Tuning a nanobody against a methyltransferase DNA-binding domain

A histidine on one of the target's helices is the landmark of this site, with leucines beside it and arginines and tryptophans nearby. The target is a methylated-DNA-[protein]-cysteine S-methyltransferase DNA binding domain-containing protein from Armatimonadota, and the binder is a nanobody. All structures and binding outcomes here are computed, not measured.

Target sequence: MDDDDAPAPDAFDAVYEHVRGIPTGMVASYGDVGAAVGVTARTVGWAMRYTPEGVPWQRVVGSDGYLRIAKRSPHLKALQRSLLEAEGVTFDENGRVNRKHFRSG

Starting nanobody: EVQLAESGGGLVEPGGSLRLSCAASGRISGIVGLGWGRQAPGKQRELVATIFNTGSTFYVDSVKGRFTISRDNAKNTVYLQMNSLKPEDTAVYYCNAQPPGPIEDSDDSWGQGTQVTVSS

Co-folded model of the target and the binder:
Amino acid sequence: MDDDDAPAPDAFDAVYEHVRGIPTGMVASYGDVGAAVGVTARTVGWAMRYTPEGVPWQRVVGSDGYLRIAKRSPHLKALQRSLLEAEGVTFDENGRVNRKHFRSG
Amino acid sequence: EVQLAESGGGLVEPGGSLRLSCAASGRISGIVGLGWGRQAPGKQRELVATIFNTGSTFYVDSVKGRFTISRDNAKNTVYLQMNSLKPEDTAVYYCNAQPPGPIEDSDDSWGQGTQVTVSS
Repeated sequence: MDDDDAPAPDAFDAVYEHVRGIPTGMVASYGDVGAAVGVTARTVGWAMRYTPEGVPWQRVVGSDGYLRIAKRSPHLKALQRSLLEAEGVTFDENGRVNRKHFRSG
Repeated sequence: EVQLAESGGGLVEPGGSLRLSCAASGRISGIVGLGWGRQAPGKQRELVATIFNTGSTFYVDSVKGRFTISRDNAKNTVYLQMNSLKPEDTAVYYCNAQPPGPIEDSDDSWGQGTQVTVSS
């Protein structure tokens, strides 16, 4: 399957600018970021792969609070959780980010 | 694309030590972690050790206390010091580059591998 949203460079930049705006201690879902900048959640996921230095990629999680990076690497999951916990983000007993940390839109 | 060049593999007796090196070059921007995976004959590749640009390190349980990952930021080089080697550590060791995000992309973040054999 080719990438059906061959992303324009501007689309990734818009994602990064939105993600930079997520406050410390807050998270957003891939879908929420996508909706805010006019791209799909999958395109947001691809943008995270090419994150410039300083963009807080750790603040983007699944809409259910799951750290979707876990499927790729248990070490990346552990990193993301550690970074979020250092920001004051808490997790429930199922390893999902508590809803109070989600930034609407 | 990131390019990964491994070295340092070889044959060593049980209890011995080896130090693997991996030089990363090319498109390094966006890579948050460098590390090592290994694949023994007949087994699936497993992630062994990772060092992140934050300095945090992670290991698979079977190597904790025996293997140490480190990096030289000036050279974009990661090292795996392997002590107290056991025959079960015999495998091809692959350097690995880890960008963030949930999208999995097969094999484009792995080096060509270096053989480590622990045997008498």

Numbering runs sequentially along each chain, not by an antibody scheme. At the start, the binder's Leu47, Thr50, Phe52 and Phe58 surround target His75, while its CDR3 loop lies against target Arg49, Trp57 and Arg72. Each trial modifies the best design so far, called the parent, and is compared with it.

1. F52I and I103L alter two hydrophobic contacts. Phe52 in CDR2 rests against target His75, Leu76 and Leu79, while Ile103 in CDR3 touches target Gly45 and Trp46 and has a backbone hydrogen bond to Arg49. Predicted affinity decreases sharply, and no reliable binding position emerges. Losing the aromatic ring may matter, but so may the different branching of leucine.

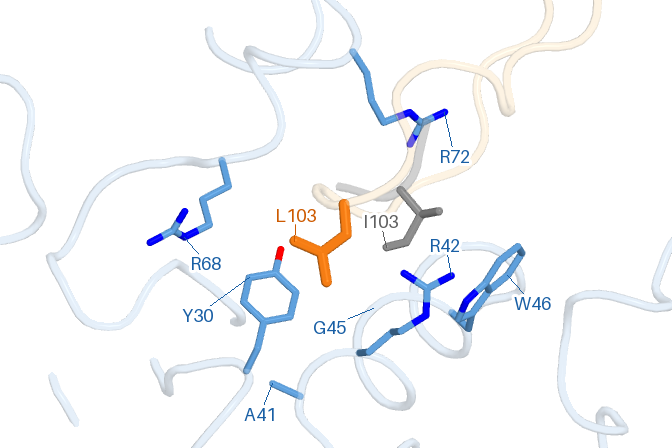
I103L near target Gly45 and Trp46, with the old side chain gray, the new one orange and target residues blue. Each close-up shows one of several predicted models, with close polar atoms joined by dashes; the text follows the consensus of the predictions, so the two can differ.

2. Q98G and P102G both fall in CDR3. Gln98 hydrogen-bonds to target Ser73 and touches Leu76, and Pro102 sits against target Tyr30, Gly45 and Arg68. The pair is predicted to be very harmful, leaving the nanobody's placement uncertain. Two glycines probably remove contact surface and loosen the loop at once.

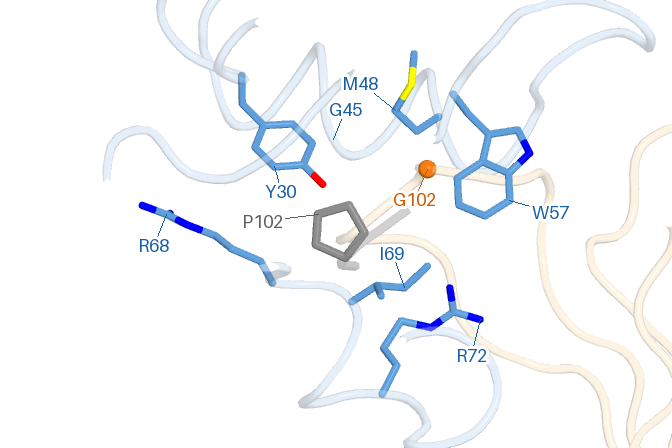
P102G overlaid on the parent's pose, near target Tyr30, Gly45 and Arg68.

3. F52Y and T54Y put two tyrosines in CDR2, where Phe52 covers target His75, Leu76 and Leu79, and Thr54 only grazes target Leu79 and Leu83. Predicted affinity decreases greatly, and the new contacts cannot be trusted. A hydroxyl may be costly to bury among leucines, or the ring at 54 may not fit.

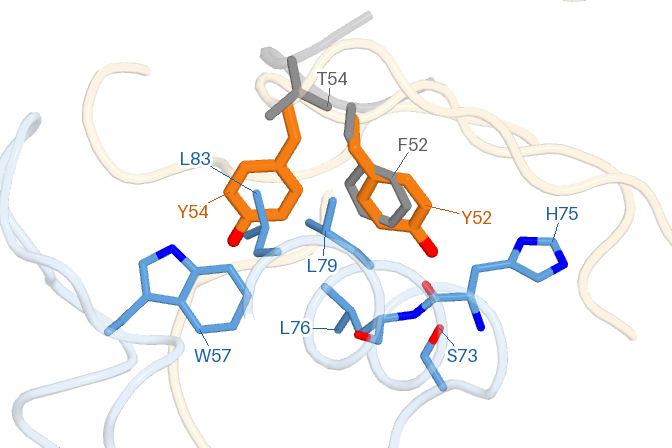
F52Y and T54Y on the parent's pose, with target His75, Leu76, Leu79 and Leu83.

4. Q98W and P100L enlarge two CDR3 residues. Gln98 bonds to target Ser73, while Pro100 leans on target Trp57 and has a backbone hydrogen bond to Arg72. These changes are predicted to be strongly harmful, with no convincing complex. Tryptophan is unlikely to reproduce glutamine's hydrogen bond, and leucine lacks proline's backbone restraint.

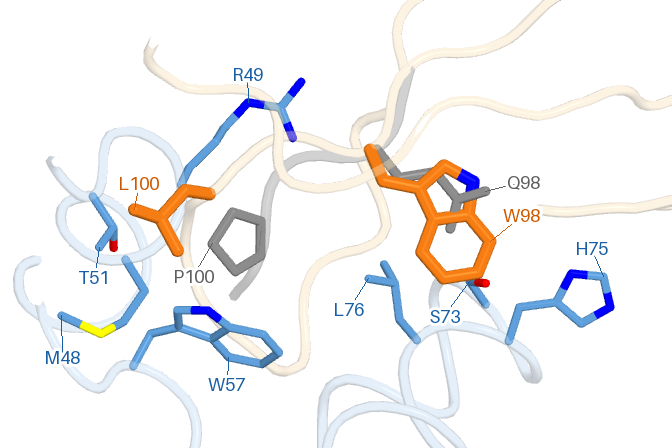
Q98W and P100L on the parent's pose, near target Trp57, Ser73 and Leu76.

5. V32I lengthens a CDR1 residue that touches target Trp57, and T50A shortens a CDR2 residue that hydrogen-bonds to target His75. The result is a large decrease in predicted affinity and an unsettled interface. Alanine has no hydroxyl to offer the histidine, a plausible cause, although crowding at 32 is also possible.

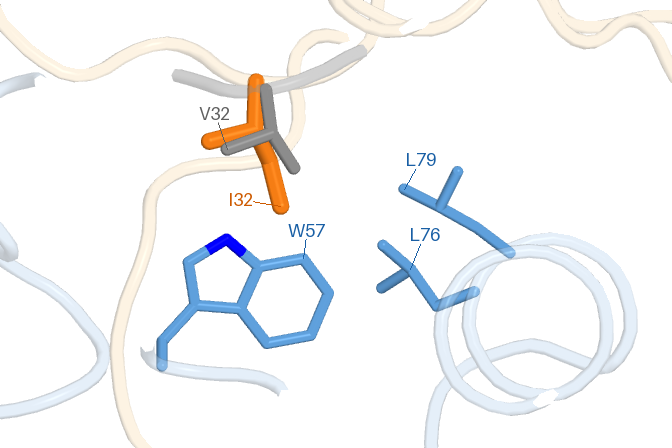
V32I overlaid on the parent's pose, beside target Trp57, Leu76 and Leu79.

6. Q98R replaces the partner of target Ser73, and G101L adds a side chain to a CDR3 residue whose backbone bonds to target Arg72. Together they are predicted to be very harmful, and the model finds no dependable fit. Arginine may be unwelcome at an already basic site, and leucine may push the loop away.

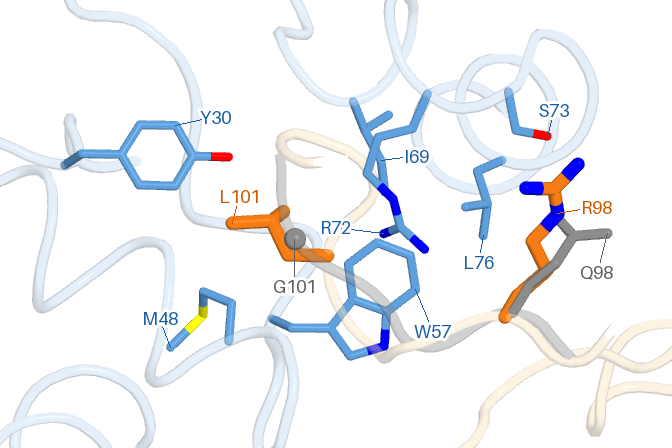
Q98R and G101L on the parent's pose, with target Met48, Arg72 and Ser73.

7. P100Q and G101D change neighbours whose backbones both bond to target Arg72, with Pro100 also touching target Trp57. Predicted affinity decreases steeply. No credible arrangement appears, so there is no evidence that the aspartate pairs with an arginine. The Pro-Gly pair may set a turn that these polar residues adopt poorly.

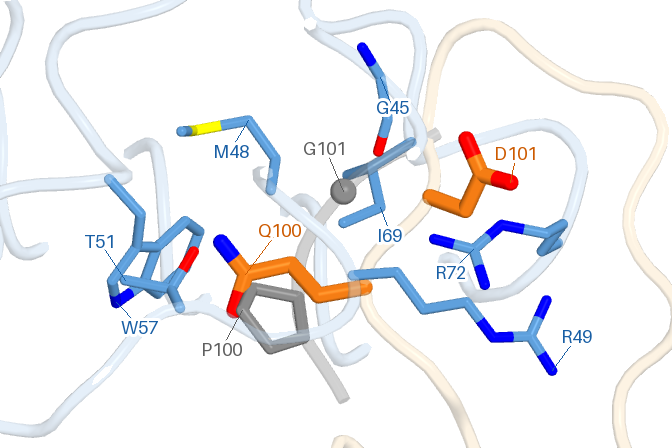
P100Q and G101D among target Arg49, Trp57 and Arg72.

8. F58Y and S106T are conservative substitutions. Phe58 in CDR2 lies against target His75 and Ala78, while Ser106 in CDR3 has no lasting contact with the target. Predicted affinity increases, and this design becomes the parent. Tyr58 keeps the ring contacts and adds a hydrogen bond to the backbone of target Ala78, whereas Thr106 remains unengaged. The added hydroxyl is a plausible explanation, but neither change is tested alone.

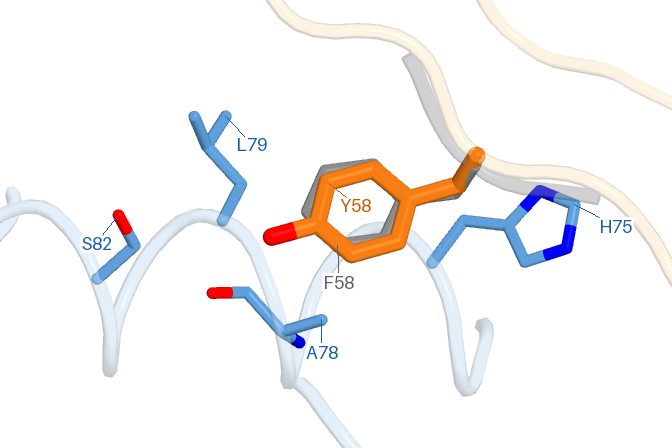
F58Y beside target His75, Ala78, Leu79 and Ser82.

9. G30T alters a CDR1 glycine that brushes target Arg49 and Thr51, and P102R replaces the proline against target Tyr30, Gly45 and Arg68. The combination is predicted to be severely harmful, with no clear docking position. Repulsion from target Arg68 and Arg72 could contribute, as could a reshaped CDR1.

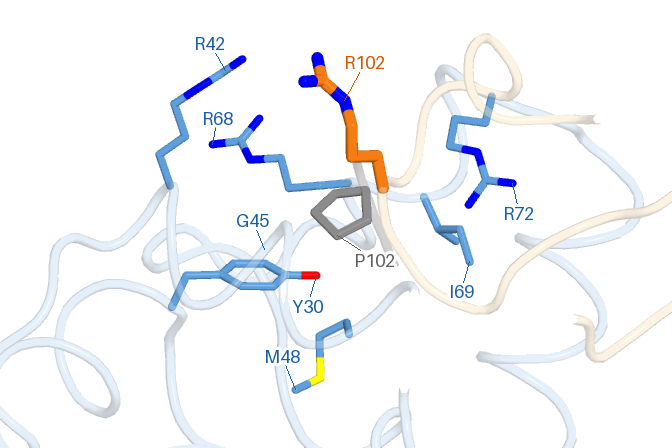
P102R on the parent's pose, near target Tyr30, Arg68 and Arg72.

10. F52Q puts an amide in place of the ring on target His75, Leu76 and Leu79, and G101A adds a methyl where the loop bonds to target Arg72. A large decrease in predicted affinity follows, and the contacts are unresolved. Glutamine probably suits the leucines poorly, and even alanine may be too large at 101.

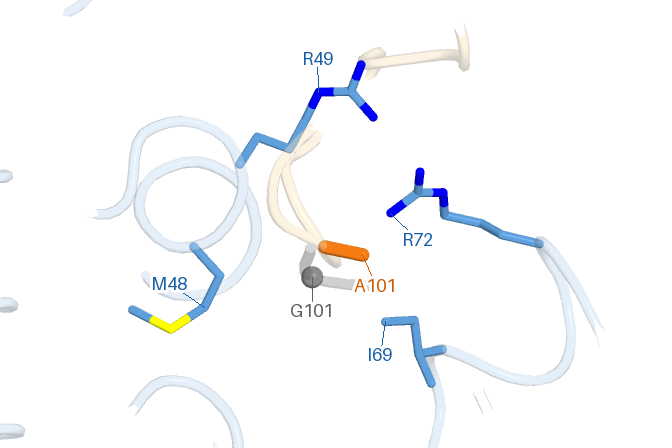
G101A overlaid on the parent's pose, with target Met48, Ile69 and Arg72.

11. Y58I replaces the tyrosine that touches target His75 and bonds to Ala78. It comes with P99G, at a CDR3 proline that contacts target Arg49 and Arg72 and bonds to the latter through its backbone. Predicted affinity decreases sharply, with no well-defined complex. Isoleucine offers neither ring nor hydroxyl, and glycine likely makes the loop more mobile.

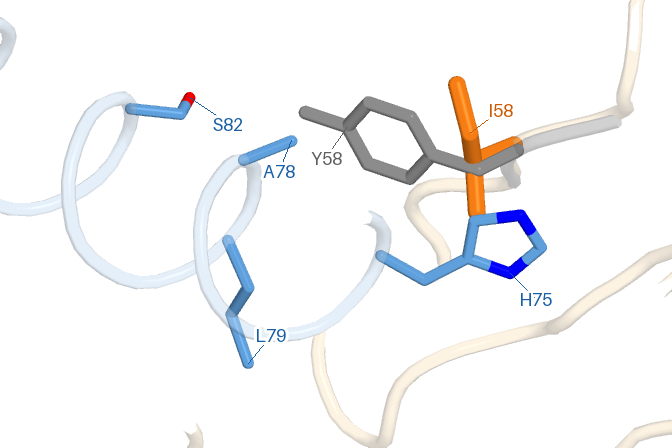
Y58I on the parent's pose, beside target His75 and Ala78.

12. V32F and D105E each extend a side chain. In this parent, Val32 touches target Trp57 and Leu79, and Asp105 in CDR3 forms a salt bridge with target Arg49. The changes are predicted to be very harmful, and placement becomes unreliable. Since glutamate keeps the charge, crowding by phenylalanine is a reasonable suspicion, though unproven.

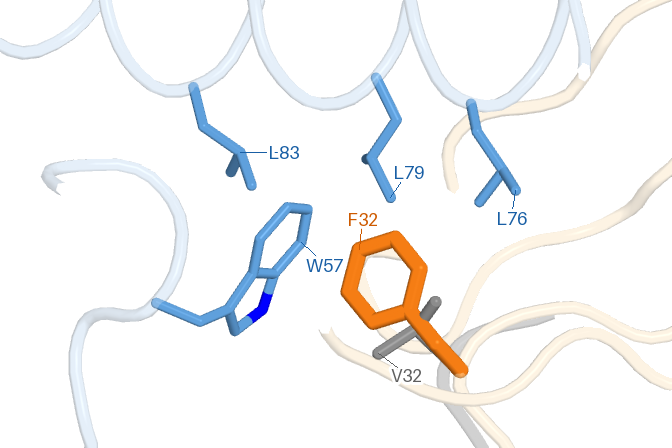
V32F overlaid on the parent's pose, near target Trp57 and Leu79.

13. F52S takes the ring away from target His75, Leu76 and Leu79, while P100F introduces one where proline meets target Trp57. Predicted affinity decreases greatly. With no trustworthy structure, nothing supports new stacking on the tryptophan. Serine probably leaves the leucines uncovered, and phenylalanine may distort the loop.

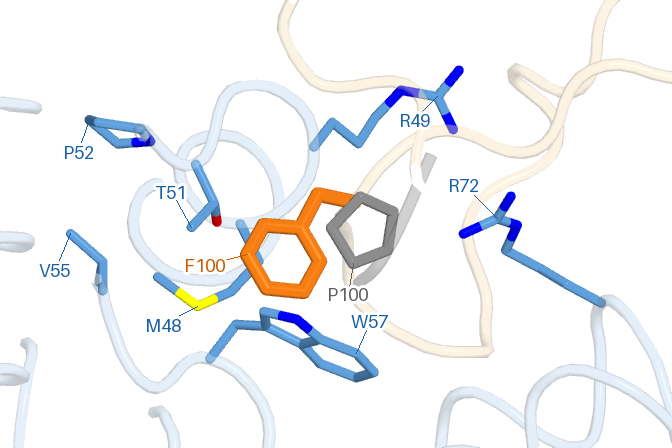
P100F on the parent's pose, with target Met48, Trp57 and Arg72.

14. F52R and P102W act on separate patches: Phe52 faces target His75, Leu76 and Leu79, and Pro102 faces target Tyr30, Gly45 and Arg68. This pair is predicted to be strongly harmful and yields no settled binding mode. Burying a charge against leucines is likely costly, which leaves tryptophan's own effect unknown.

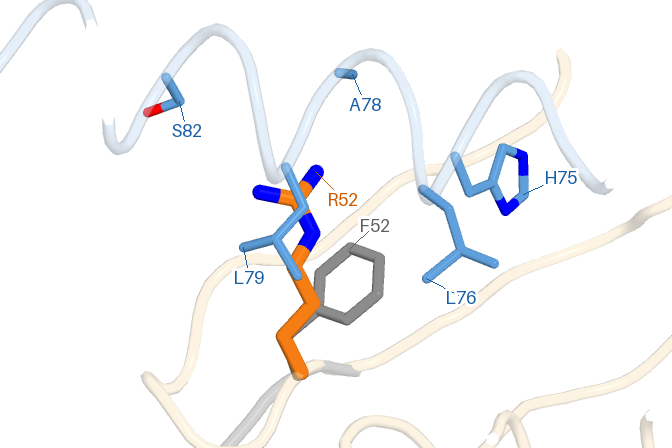
F52R overlaid on the parent's pose, near target His75, Leu76 and Leu79.

15. P100K replaces the proline by target Trp57 and Arg72, and I103Y replaces the isoleucine on target Gly45 and Trp46. Predicted affinity decreases by a wide margin, and the geometry is uncertain. Lysine would sit near the target's arginines, while tyrosine may be too long to lie so close to the helix.

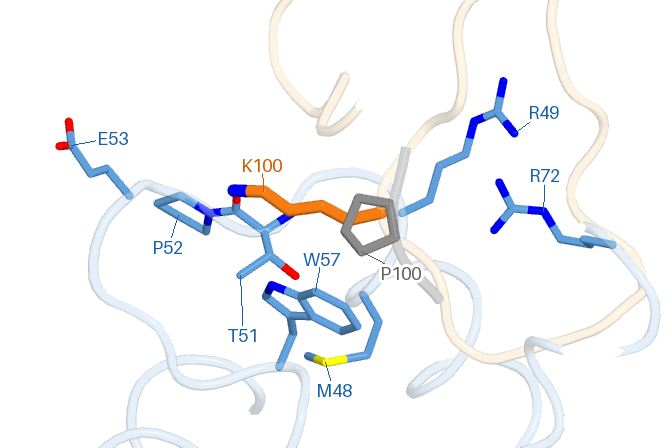
P100K among target Arg49, Glu53, Trp57 and Arg72.

16. T50I changes the threonine bonded to target His75, and P100N changes the proline against target Trp57. They are predicted to be very harmful, with no interface firm enough to inspect. Like alanine earlier, isoleucine cannot make the side-chain hydrogen bond, and asparagine may sacrifice the loop shape that proline provides.

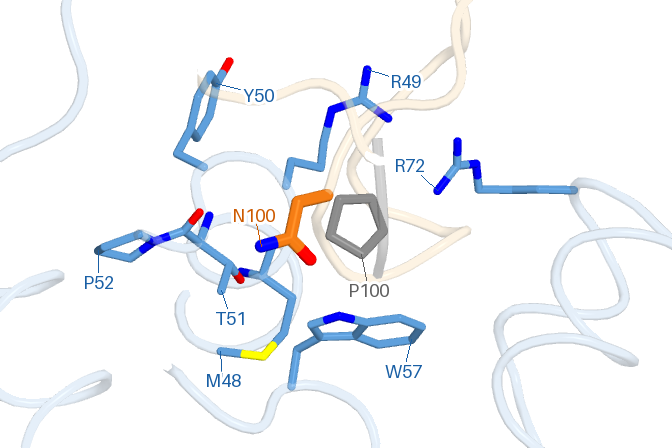
P100N on the parent's pose, near target Arg49, Trp57 and Arg72.

17. F52M swaps the ring on target His75, Leu76 and Leu79 for a flexible hydrophobic chain. D108Y replaces a CDR3 aspartate that, in this parent, only skims target Arg49 and Arg72. Predicted affinity decreases steeply, and no reliable complex results. Hydrophobicity alone may be insufficient at 52, or the lost negative charge may matter even without close contact.

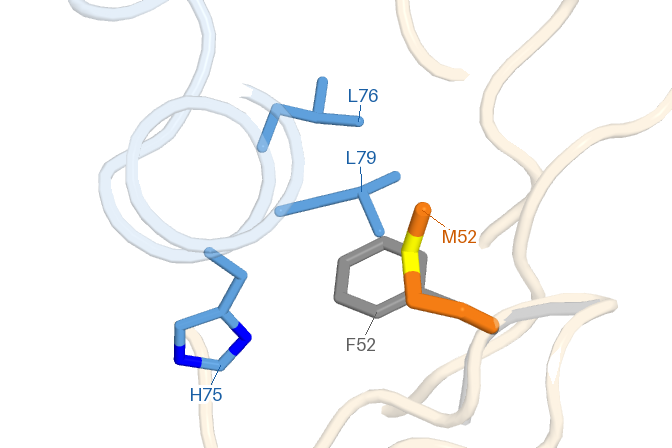
F52M overlaid on the parent's pose, with target His75, Leu76 and Leu79.

18. P102F replaces the proline against target Tyr30, Gly45 and Arg68, and D105N neutralizes the aspartate paired with target Arg49. The pair is predicted to be helpful, and both changes are kept. Phe102 lies against target Arg68 and Lys71 and makes a backbone hydrogen bond to Tyr30, while Asn105 has no persistent contact. Binder Asp108 gains contact with target Arg72. Meanwhile, binder Val32 loses target Trp57, binder Gln98 loses target Leu76, and binder Pro100 loses its backbone bond to target Arg72. The loop seems to resettle, perhaps because an aromatic ring suits the long basic side chains, but the two changes cannot be credited separately.

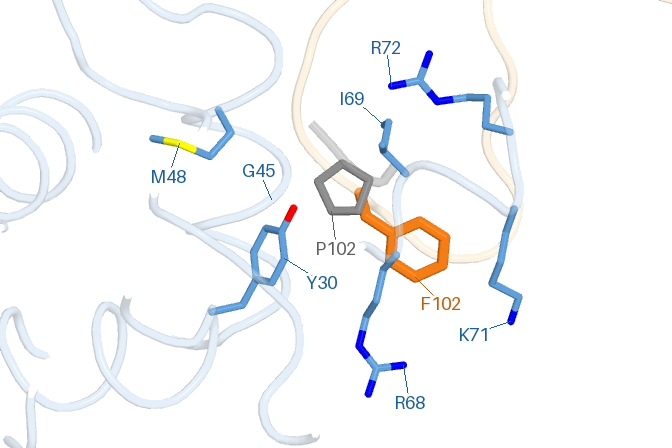
P102F beside target Tyr30, Arg68, Lys71 and Arg72.

The best design comes from trial 18 and carries F58Y, P102F, D105N and S106T. Its predicted affinity is far higher than the starting nanobody's, and its interface is modelled with confidence.

Final nanobody: EVQLAESGGGLVEPGGSLRLSCAASGRISGIVGLGWGRQAPGKQRELVATIFNTGSTYYVDSVKGRFTISRDNAKNTVYLQMNSLKPEDTAVYYCNAQPPGFIENTDDSWGQGTQVTVSS

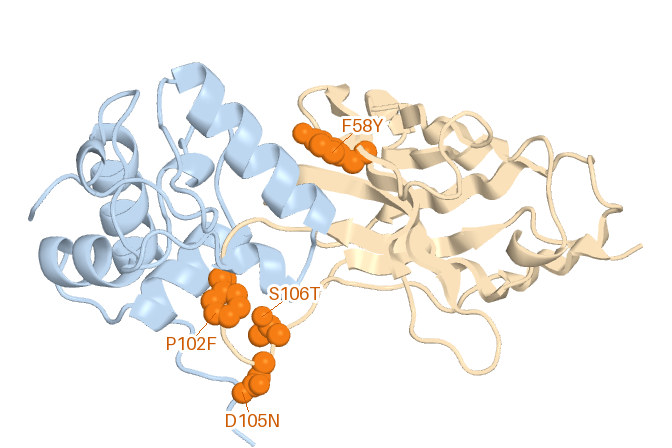
The final complex, with the target pale blue, the binder pale orange and side chains that differ from the start as orange spheres.

Every trial pairs two changes, so the preferences at individual positions are inferences. Around target His75, the predictions favor a largely hydrophobic collar from the binder: Leu47, a hydrogen-bonding threonine at 50, phenylalanine at 52 reaching target Leu76 and Leu79, and tyrosine at 58 beside target Ala78.

In CDR3, they favor Gln98 for its bond to target Ser73, followed by Pro99, Pro100 and Gly101, a stretch that meets target Trp57 and presents backbone to Arg72. Binder position 102 accommodates phenylalanine against target Arg68 and Lys71, and Ile103 covers target Gly45 and Trp46. Acidic residues complement this basic surface: in the final model, binder Glu104 and Asp108 form salt bridges with target Lys71 and Arg72, respectively, although the charge at 105 appears dispensable alongside Phe102.

The predictions disfavor designs that replace binder Phe52, remove the hydroxyl at 50, enlarge Val32, disturb residues 98 to 101, or bring positive charge toward the target's arginines.